# Editing a minibinder against a Bordetella carboxypeptidase regulatory-like domain-containing protein

Target sequence: MSSRFHQAKLACVAVAMLVASGAAWSQDGKPEVRTLGAISYVSGGVGHEEVTYMRSISSQYNLQLLFALSDGGAYVSDVDVRIKSESGQELMAVKSDGPMFYAKLPAGTYEVTATYGGKPQTRKATVADKGAASMKFSWAGPT

Starting binder, a 68-residue minibinder: SELKRMKRKYKEYKKLYESGEFDEIFAKLLKKVIEEIEKPGLEDEEIKKLYKKLKLIIILYYFYKKNQ

Predicted complex (target, then binder):
């Protein structure tokens, strides 16, 4: 009984250590987790390695945003992300490093504004301590 | 600063380009943008636009590969 549990724990630790060791060998492109008060966020998804990393940490974040063009579906980056509380208090205003943007917010309802090419889009997001609210923001492509 | 962070990411993307990751067409596009970035005398806003262009080409390449 305990040997199977110990093997599962050791396998999880070994996988975590291999991921960290793999990150050391391919540190180029690893998204950086940042903190603003009680909020943590990370943005990436520029290339295969970043997408894999973002997916590996996605369960730690209860707000998950994706940025793309509406026609053709190509992903975009350098999106201005502004998050306000339900009462209108600005909690963050940052620029995305890639097409994927994850944040861990206290449970509640927020106003999320994403701006690309000077064109803002605003949506409400309700997040809980468990699970994630996932949203895709899309803009018309170049003329 | 934003420019310093973008320059750090640029150096990472340049190394990715140099590793031979990209196919011929995308490598040629990236090379042209890298050459523009490396020119002397660019204003900060010009360099920022080029960094963003480089990033978008990389994003487009992986979108293209994913949809093959």
């Amino acid at each position: 009984m305990s040997s199977r549990f110990h093997q599962a724990k050791l396998a999880c630790v070994a996988v975590a250590m291999l991921v960290a060791s793999g990150a050391a060998w391919s540190q180029d492109g690893k998204p950086e987790v940042r903190t603003l008060g009680a909020i943590s966020y990370v943005s990436g998804g520029v290339g295969h390695e970043e997408v894999t990393y973002m997916r590996s940490i996605s369960s730690q974040y209860n707000l998950q945003l994706l940025f793309a063009l509406s026609d053709g579906g190509a992903y975009v980056s350098d999106v201005d992300v502004r998050i306000k509380s339900e009462s209108g208090q600005e909690l963050m205003a940052v620029k995305s490093d890639g097409p994927m943007f994850y944040a861990k917010l206290p449970a509640g309802t927020y106003e999320v504004t994403a701006t690309y090419g000077g064109k803002p889009q605003t949506r409400k997001a309700t997040v809980a301590d468990k699970g994630a609210a996932s949203m895709k923001f899309s803009w018309a492509g170049p003329t | 600063s934003e420019l310093k962070r973008m320059k750090r990411k640029y150096k990472e993307y340049k190394k990715l380009y140099e590793s031979g990751e990209f196919d011929e067409i995308f490598a040629k596009l990236l090379k042209k943008v890298i050459e523009e970035i490396e020119k002397p005398g660019l204003e900060d806003e010009e360099i920022k636009k080029l960094y963003k262009k480089l990033k978008l080409i990389i994003i487009l390449y992986y979108f293209y590969k994913k949809n093959q």

Every structure below, and the effect of every edit, was inferred from computer predictions rather than measured.

## The binder's first and third helices

Trial 1 changed binder Arg8, in the first helix, to His and Lys55, in the third, to Leu. Neither had identifiable partners, since the starting design could not be placed reliably on the target. With this pair, the binder ended up binding worse in the prediction. It still had no dependable position, so no contact could explain the decline.

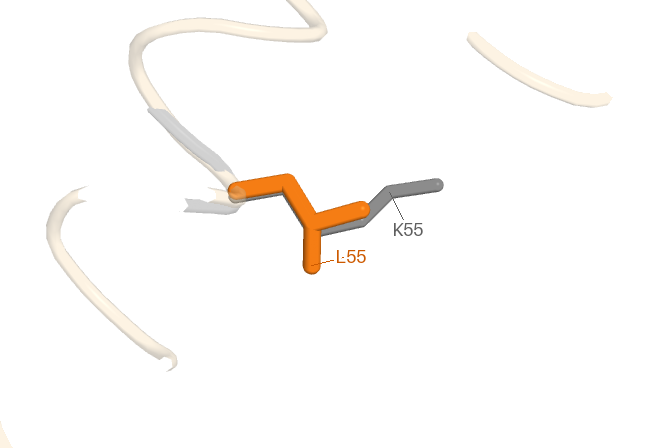
Lys55 to Leu, with the old binder laid onto the new pose and no target residue near enough to draw; close-ups show old side chains in gray, new ones in orange and target residues in blue. These views use one predicted model apiece and draw its polar contacts as dashes; the discussion ignores those that don't recur across predictions.

Trial 2 changed Glu12 to Ser in the first helix and Lys66 to Glu in the third, again with no known contacts to lose. For this variant, predicted affinity improved, and it became the running best. The binder now settled onto the target, with Ser12 grazing target Asp28 and Gly29 and Glu66 lacking a consistent partner. Removing a negative charge near that aspartate may have helped, though neither edit was tested alone.

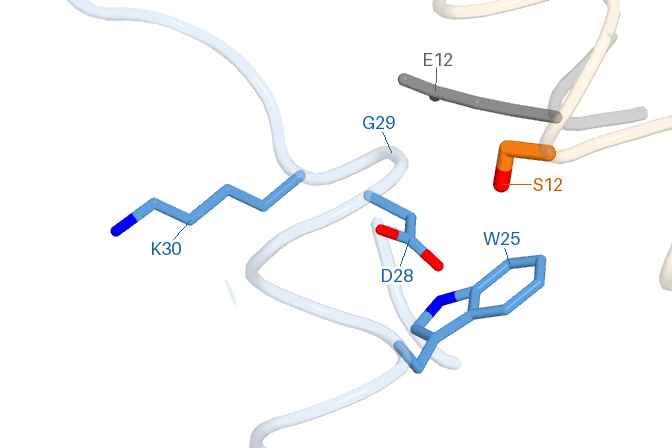
Glu12 to Ser, beside target Trp25, Asp28, Gly29 and Lys30.

## Around target Glu32, Arg34 and Glu50

Trial 3 changed Arg5 to Lys and Tyr13 to Phe, both in the first helix. Arg5 had formed a salt bridge with target Asp97 near the like-charged target Arg34, while Tyr13 had rested against target Val46 and hydrogen-bonded to target Glu50. Predicted binding was far worse than that of the running best, and the binder's placement became uncertain. Phenylalanine lacks tyrosine's hydrogen-bonding hydroxyl and lysine lacks arginine's broad charged group; either loss could have mattered.

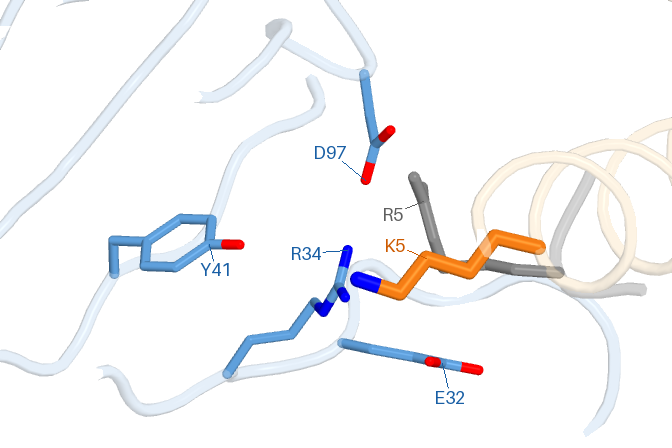
Arg5 to Lys, overlaid on the earlier pose near target Glu32, Arg34 and Asp97.

Trial 4 paired Arg5 to Lys with Glu66 to Ser. Of the old residues, only Arg5 had held a steady contact, notably its bridge to target Asp97. If these edits were made, the model indicated, the binder would bind far worse. No trustworthy pose emerged. Suspicion fell on position 5, although an indirect role for Glu66 remained possible.

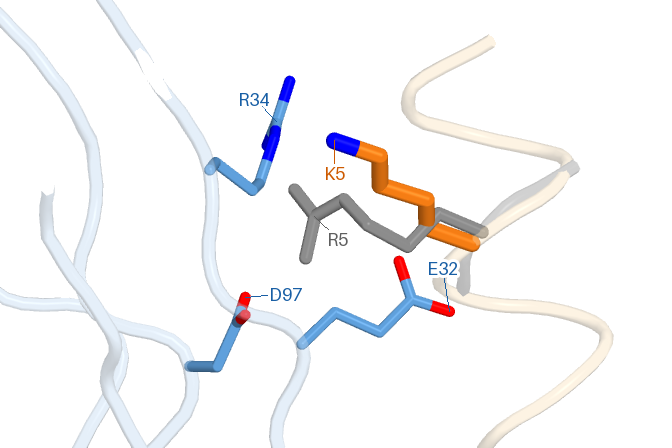
Arg5 to Lys, superimposed on the earlier pose beside target Glu32, Arg34 and Asp97.

Trial 5 changed Arg8 to His and Tyr13 to Glu. Arg8 had been salt-bridged to target Glu32, and Tyr13 had met target Val46 and Glu50. In this model, the edits appeared to leave the binder far worse at binding, without a clear position. Histidine is mostly uncharged, and a glutamate would face another acid, so both substitutions plausibly suited this surface poorly.

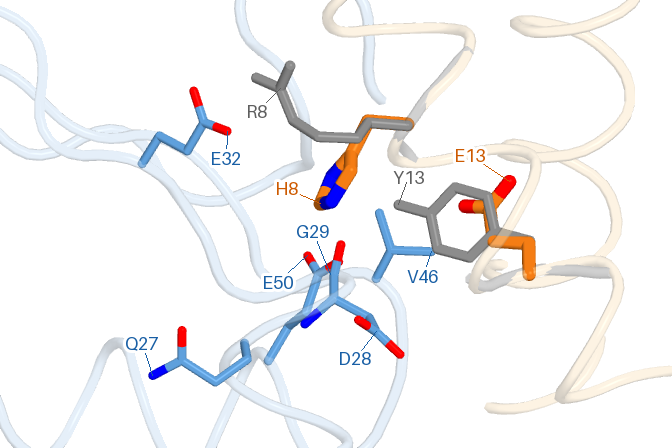
Tyr13 to Glu and Arg8 to His, overlaid on the earlier pose near target Glu32, Val46 and Glu50.

## Around target Val46 and Asp78

Trial 6 revisited Arg8 to His and Lys55 to Leu, now on the running best. Arg8 had paired with target Glu32. Lys55 had lain against target Val46, bridged to target Asp78 and hydrogen-bonded to the backbone of target Asp97. The binder ended up with far worse predicted binding and no reliable placement. Leucine could imitate lysine's greasy stem but not its charged tip, so the pair probably weakened anchors on both helices.

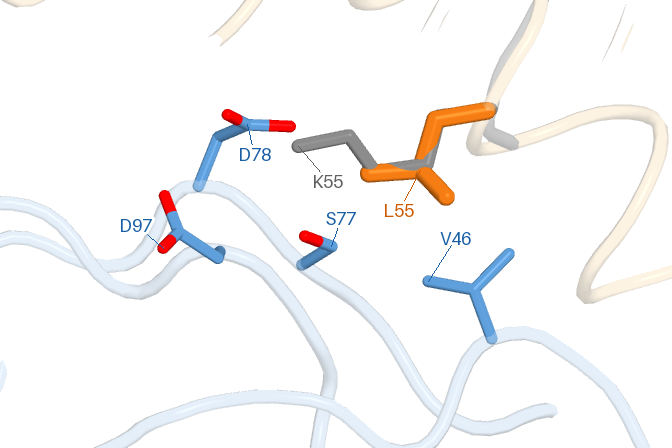
Lys55 to Leu, laid onto the earlier pose beside target Val46, Asp78 and Asp97.

Trial 7 changed only Ile59 to Val, in the third helix, where the isoleucine had nestled against target Val46, Tyr75 and Pro99. For this variant, computed affinity declined sharply, and the pose became uncertain. Valine is just one carbon smaller, which suggested that this hydrophobic patch needed a close fit.

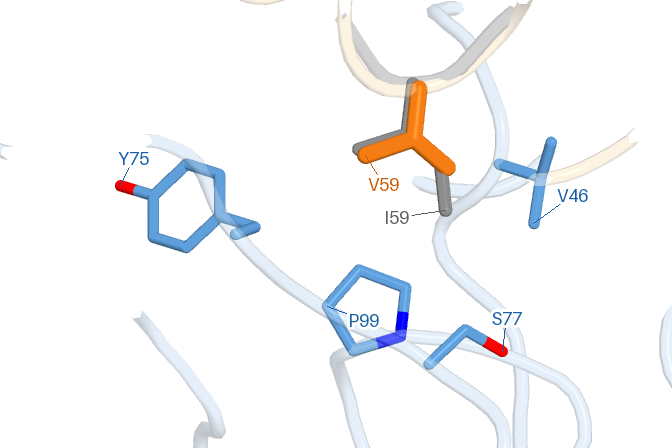
Ile59 to Val, laid onto the earlier pose among target Val46, Tyr75, Ser77 and Pro99.

Trial 8 changed Leu56 to Lys. The leucine, also in the third helix, had only skimmed target Val76, Ser77 and Tyr116. Modelled binding was better than that of the running best, and the edit was carried forward. Lys56 merely brushed target Tyr116. No new contact explained the gain, though a polar residue may have suited this marginal position.

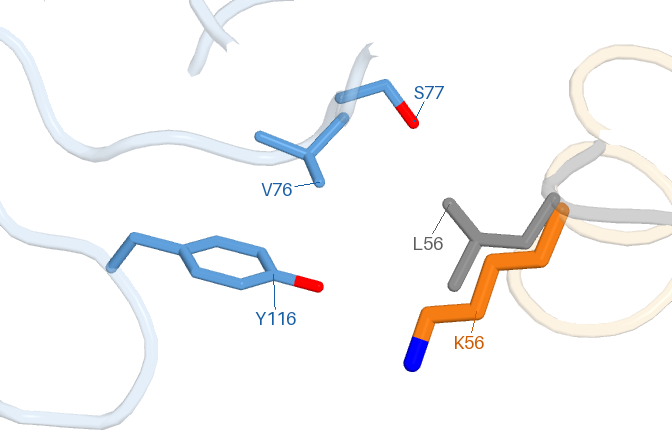
Leu56 to Lys, near target Val76, Ser77 and Tyr116.

## The binder's arginines and third-helix face

Trial 9 changed Arg5 to Lys and Arg8 to Lys. Arg5 had bridged to target Asp97 and leaned on target Arg34; Arg8 had bridged to target Glu32. With both edits, the binder was expected to bind worse. Lys5 kept the bridge but no longer leaned on that arginine, and Lys8 had no lasting partner. Binder Tyr13 lost its hydrogen bond to target Glu50, while binder Phe63 gained contact with target Tyr75. Positive charge alone apparently could not replace arginine's reach and shape.

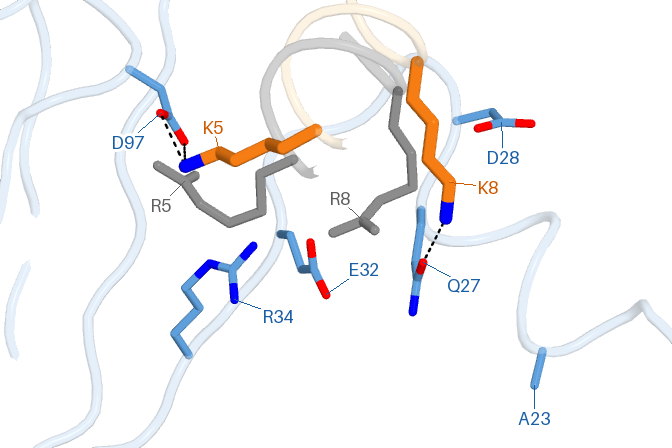
Arg5 to Lys and Arg8 to Lys, near target Glu32, Arg34 and Asp97.

Trial 10 changed Ile58 to Ala and Leu60 to Arg in the third helix. Ile58 had pressed against target Val46, while Leu60 had lightly touched target Ala74. In this model, the pair appeared to leave the binder far worse at binding and impossible to place with confidence. Stripping hydrophobic cover from target Val46 seemed the likelier cause, but was not isolated.

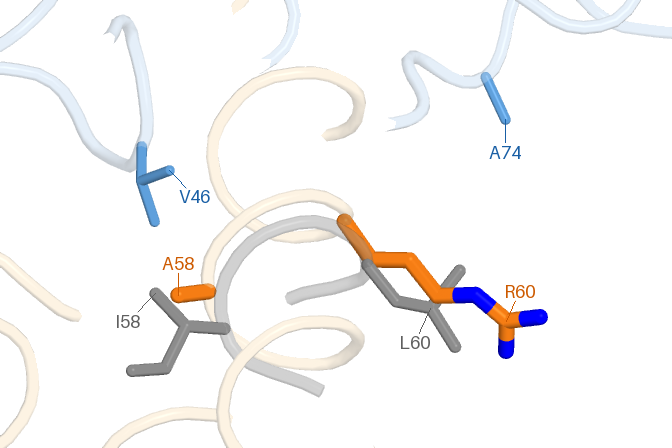
Ile58 to Ala and Leu60 to Arg, with target Val46 and Ala74.

Trial 11 changed Arg5 to Tyr and Tyr62 to Leu. Arg5 had engaged target Asp97 and Arg34, and Tyr62, in the third helix, had lain across target Gly47 and His48. The binder ended up far worse in predicted binding, with no settled pose. Losing a salt bridge, a flat ring against the target, or both could account for that.

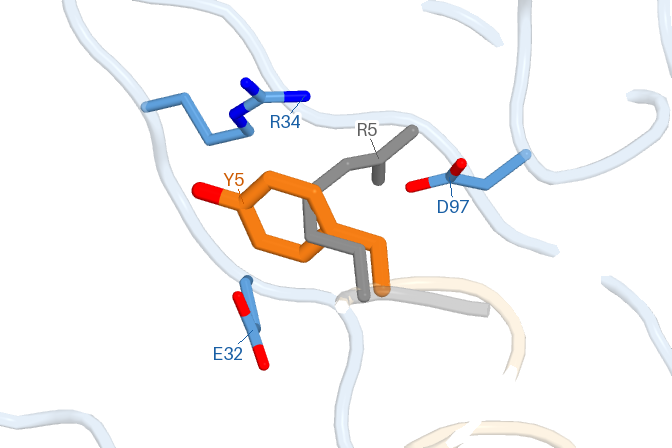
Arg5 to Tyr, overlaid on the earlier pose near target Glu32, Arg34 and Asp97.

## The margins of the interface

Trial 12 changed Tyr51 to Phe, at a third-helix position with no consistent target contact. For this variant, predicted affinity improved, making it the running best. Phe51 had no steady partner either, but binder Glu2 gained a salt bridge with target Arg34 and binder Phe63 came against target Tyr75. The benefit was presumably indirect, perhaps through how the helices sat together.

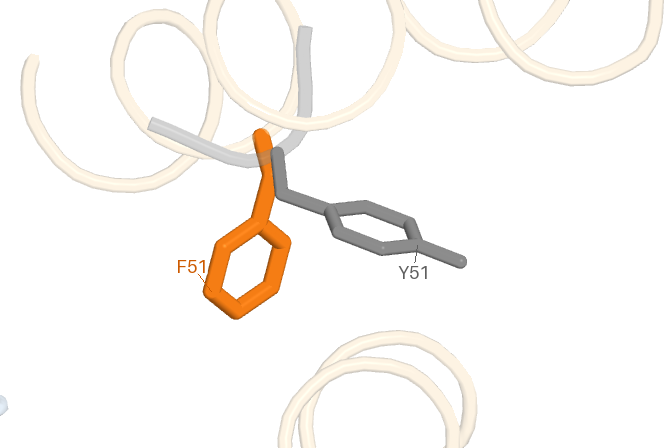
Tyr51 to Phe, with no target residue near enough to draw.

Trial 13 changed Glu21 to Lys, in a loop, and Leu60 to Lys. Glu21 had lacked a regular partner, and Leu60 had only grazed target Ala74. Computed binding was better than that of the running best, so both edits were kept. Lys21 formed a salt bridge with target Glu49, while Lys60 made no steady contact. Binder Tyr62 also reached target Val51, and binder Lys52 no longer sat near the like-charged target Lys95. The new bridge was a plausible contributor, though the edits were not separated.

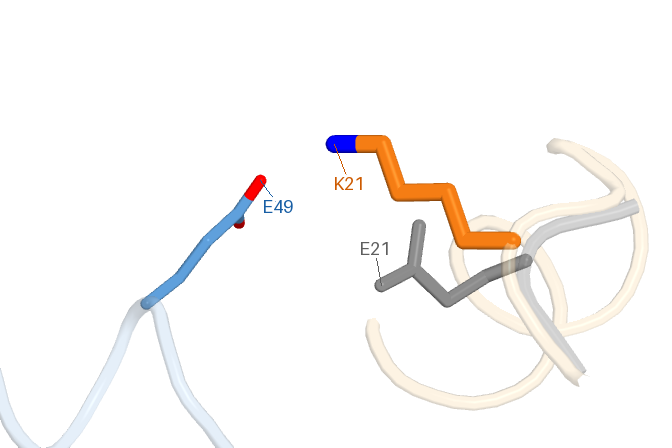
Glu21 to Lys, beside target Glu49.

## Target Val46 and its acidic neighbors

Trial 14 changed Tyr13 to Asp and Ile59 to Leu. Tyr13 had contacted target Val46 and Glu50, hydrogen-bonding to the latter, and Ile59 had fitted against target Val46, Tyr75 and Pro99. With these edits, the binder was expected to bind far worse. Its position became unclear. Aspartate would bring negative charge toward target Glu50, and leucine branches differently from isoleucine, so either may have spoiled the fit.

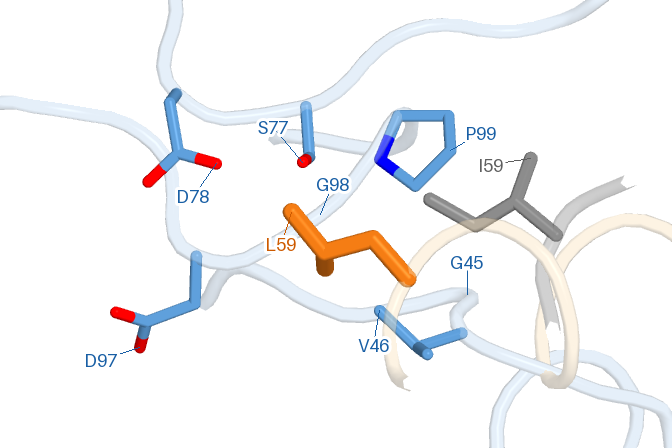
Ile59 to Leu, superimposed on the earlier pose near target Val46, Ser77 and Pro99.

Trial 15 changed Tyr13 to His and Lys55 to Asp. Both old residues had touched target Val46, with Tyr13 also bonding to target Glu50 and Lys55 to target Asp78 and Asp97. In this model, the edits appeared to leave the binder far worse at binding, with no dependable pose. Reversing the charge at position 55 probably turned attraction into repulsion, and histidine may have been too short to replace tyrosine.

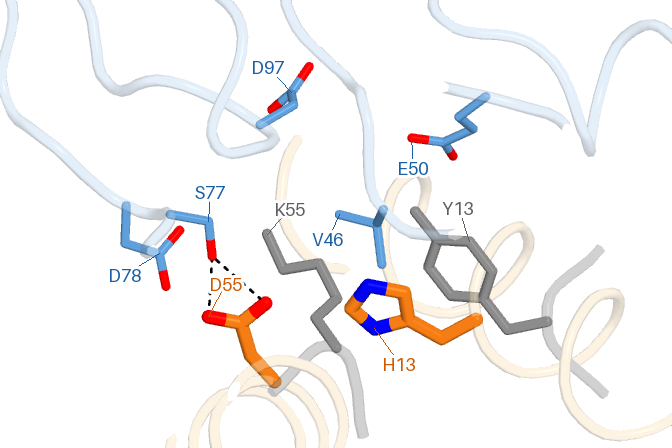
Lys55 to Asp and Tyr13 to His, with target Val46, Glu50, Asp78 and Asp97.

## The first helix near target Asp28

Trial 16 changed Lys11 to Glu, where the lysine had made no lasting target contact. The binder ended up binding about as well as before in the prediction, and the edit was not kept. Glu11 found no partner either, which probably explained why a charge reversal mattered so little here.

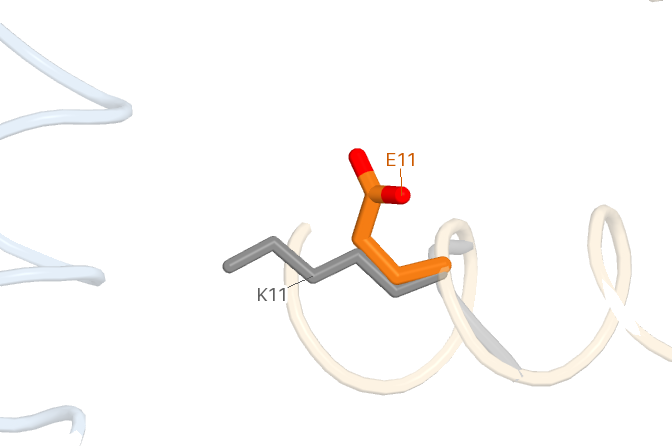
Lys11 to Glu, with the old binder laid onto the new pose and no target residue close enough to show.

Trial 17 changed Ser12 to Asn. The serine had brushed target Asp28 and Gly29. For this variant, modelled affinity declined. Asn12 touched the same residues just as lightly, but binder Lys9 lost its salt bridge with target Glu50 and lay against target Asp97 instead. A larger side chain may have disturbed the fit beside this target loop.

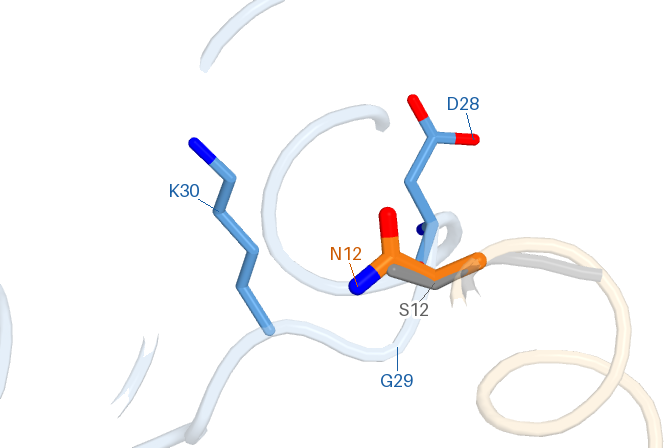
Ser12 to Asn, beside target Asp28, Gly29 and Lys30.

## The tyrosines and lysines flanking target Val46

Trial 18 changed Tyr13 to Trp and Tyr62 to Gln. Tyr13 had engaged target Val46 and Glu50, and Tyr62 had covered target Gly47, His48 and Val51. Predicted binding was far worse than that of the running best. Trp13 kept target Val46 but lost Glu50. Gln62 touched target Gly47 and hydrogen-bonded to the backbone there and at Gly45, but left His48 and Val51. Binder Phe63 and Glu66 gained contacts, while binder Glu2, Arg5 and Lys52 lost some. The new hydrogen bonds apparently could not repay what the tyrosines had supplied.

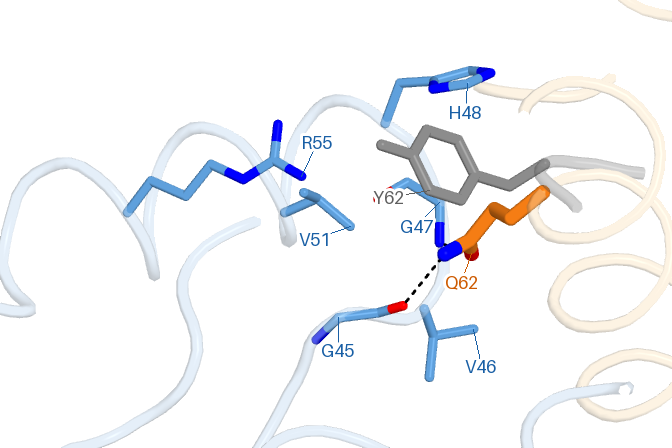
Tyr62 to Gln, near target Gly45, Gly47, His48 and Val51.

Trial 19 changed Lys52 to Asn and Lys55 to Leu. Lys52 had rested on target Asp78, and Lys55 had bridged to it while also contacting target Val46 and Asp97. With both edits, the binder was expected to bind far worse, and it could not be placed reliably. Removing the positive charges beside target Asp78 was a likely reason.

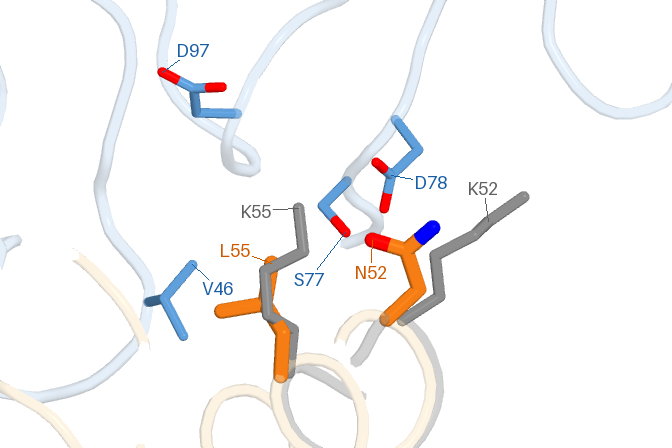
Lys55 to Leu and Lys52 to Asn, laid onto the earlier pose near target Val46, Asp78 and Asp97.

## What this target wants from a binder

The best design came from trial 13 and carried Glu12 to Ser, Glu21 to Lys, Tyr51 to Phe, Leu56 to Lys, Leu60 to Lys and Lys66 to Glu. It had a confidently modelled interface and was predicted to bind far better than the start.

Final sequence: SELKRMKRKYKSYKKLYESGKFDEIFAKLLKKVIEEIEKPGLEDEEIKKLFKKLKKIIIKYYFYKENQ

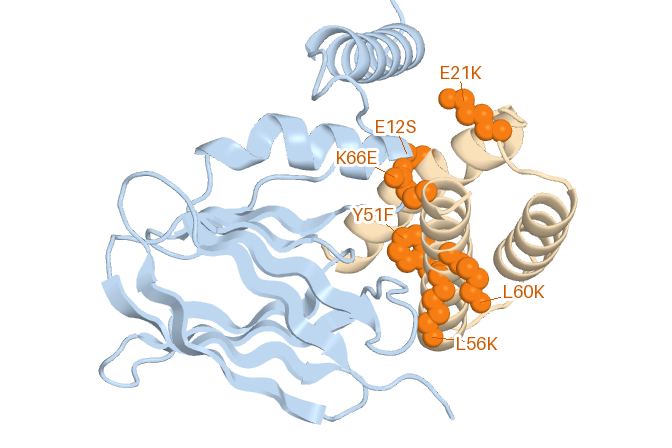
The final complex, with the target in pale blue, the binder in pale orange and side chains that differ from the start as orange spheres.

The predictions favored a close-fitting hydrophobic center around target Val46, built from binder Tyr13, Ile58, Ile59 and the stem of Lys55. Ile59 had the clearest support, since even valine was costly on its own. Aromatic rings extended the contact, with binder Tyr62 over target Gly47, His48 and Val51, and Phe63 against target Gly73, Ala74 and Tyr75.

Around that center, the predictions favored positive side chains facing the target's acids: binder Arg5 at Glu32 and Asp97, Arg8 at Glu32, Lys9 at Glu50, Lys15 at Asp28, Lys21 at Glu49, and Lys52 and Lys55 at Asp78. Binder Glu2 complemented target Arg34, and the hydroxyl of binder Tyr13 suited target Glu50. At the margins, the favored design had a small serine at position 12, phenylalanine at 51 and lysine at 56.

The predictions argued against shrinking Ile59, enlarging Ser12, swapping the arginines for lysines, replacing Tyr13 or Tyr62, and removing the positive charge at position 55. Apart from the first two, those cautions rested on paired edits, so each residue's own share remained uncertain.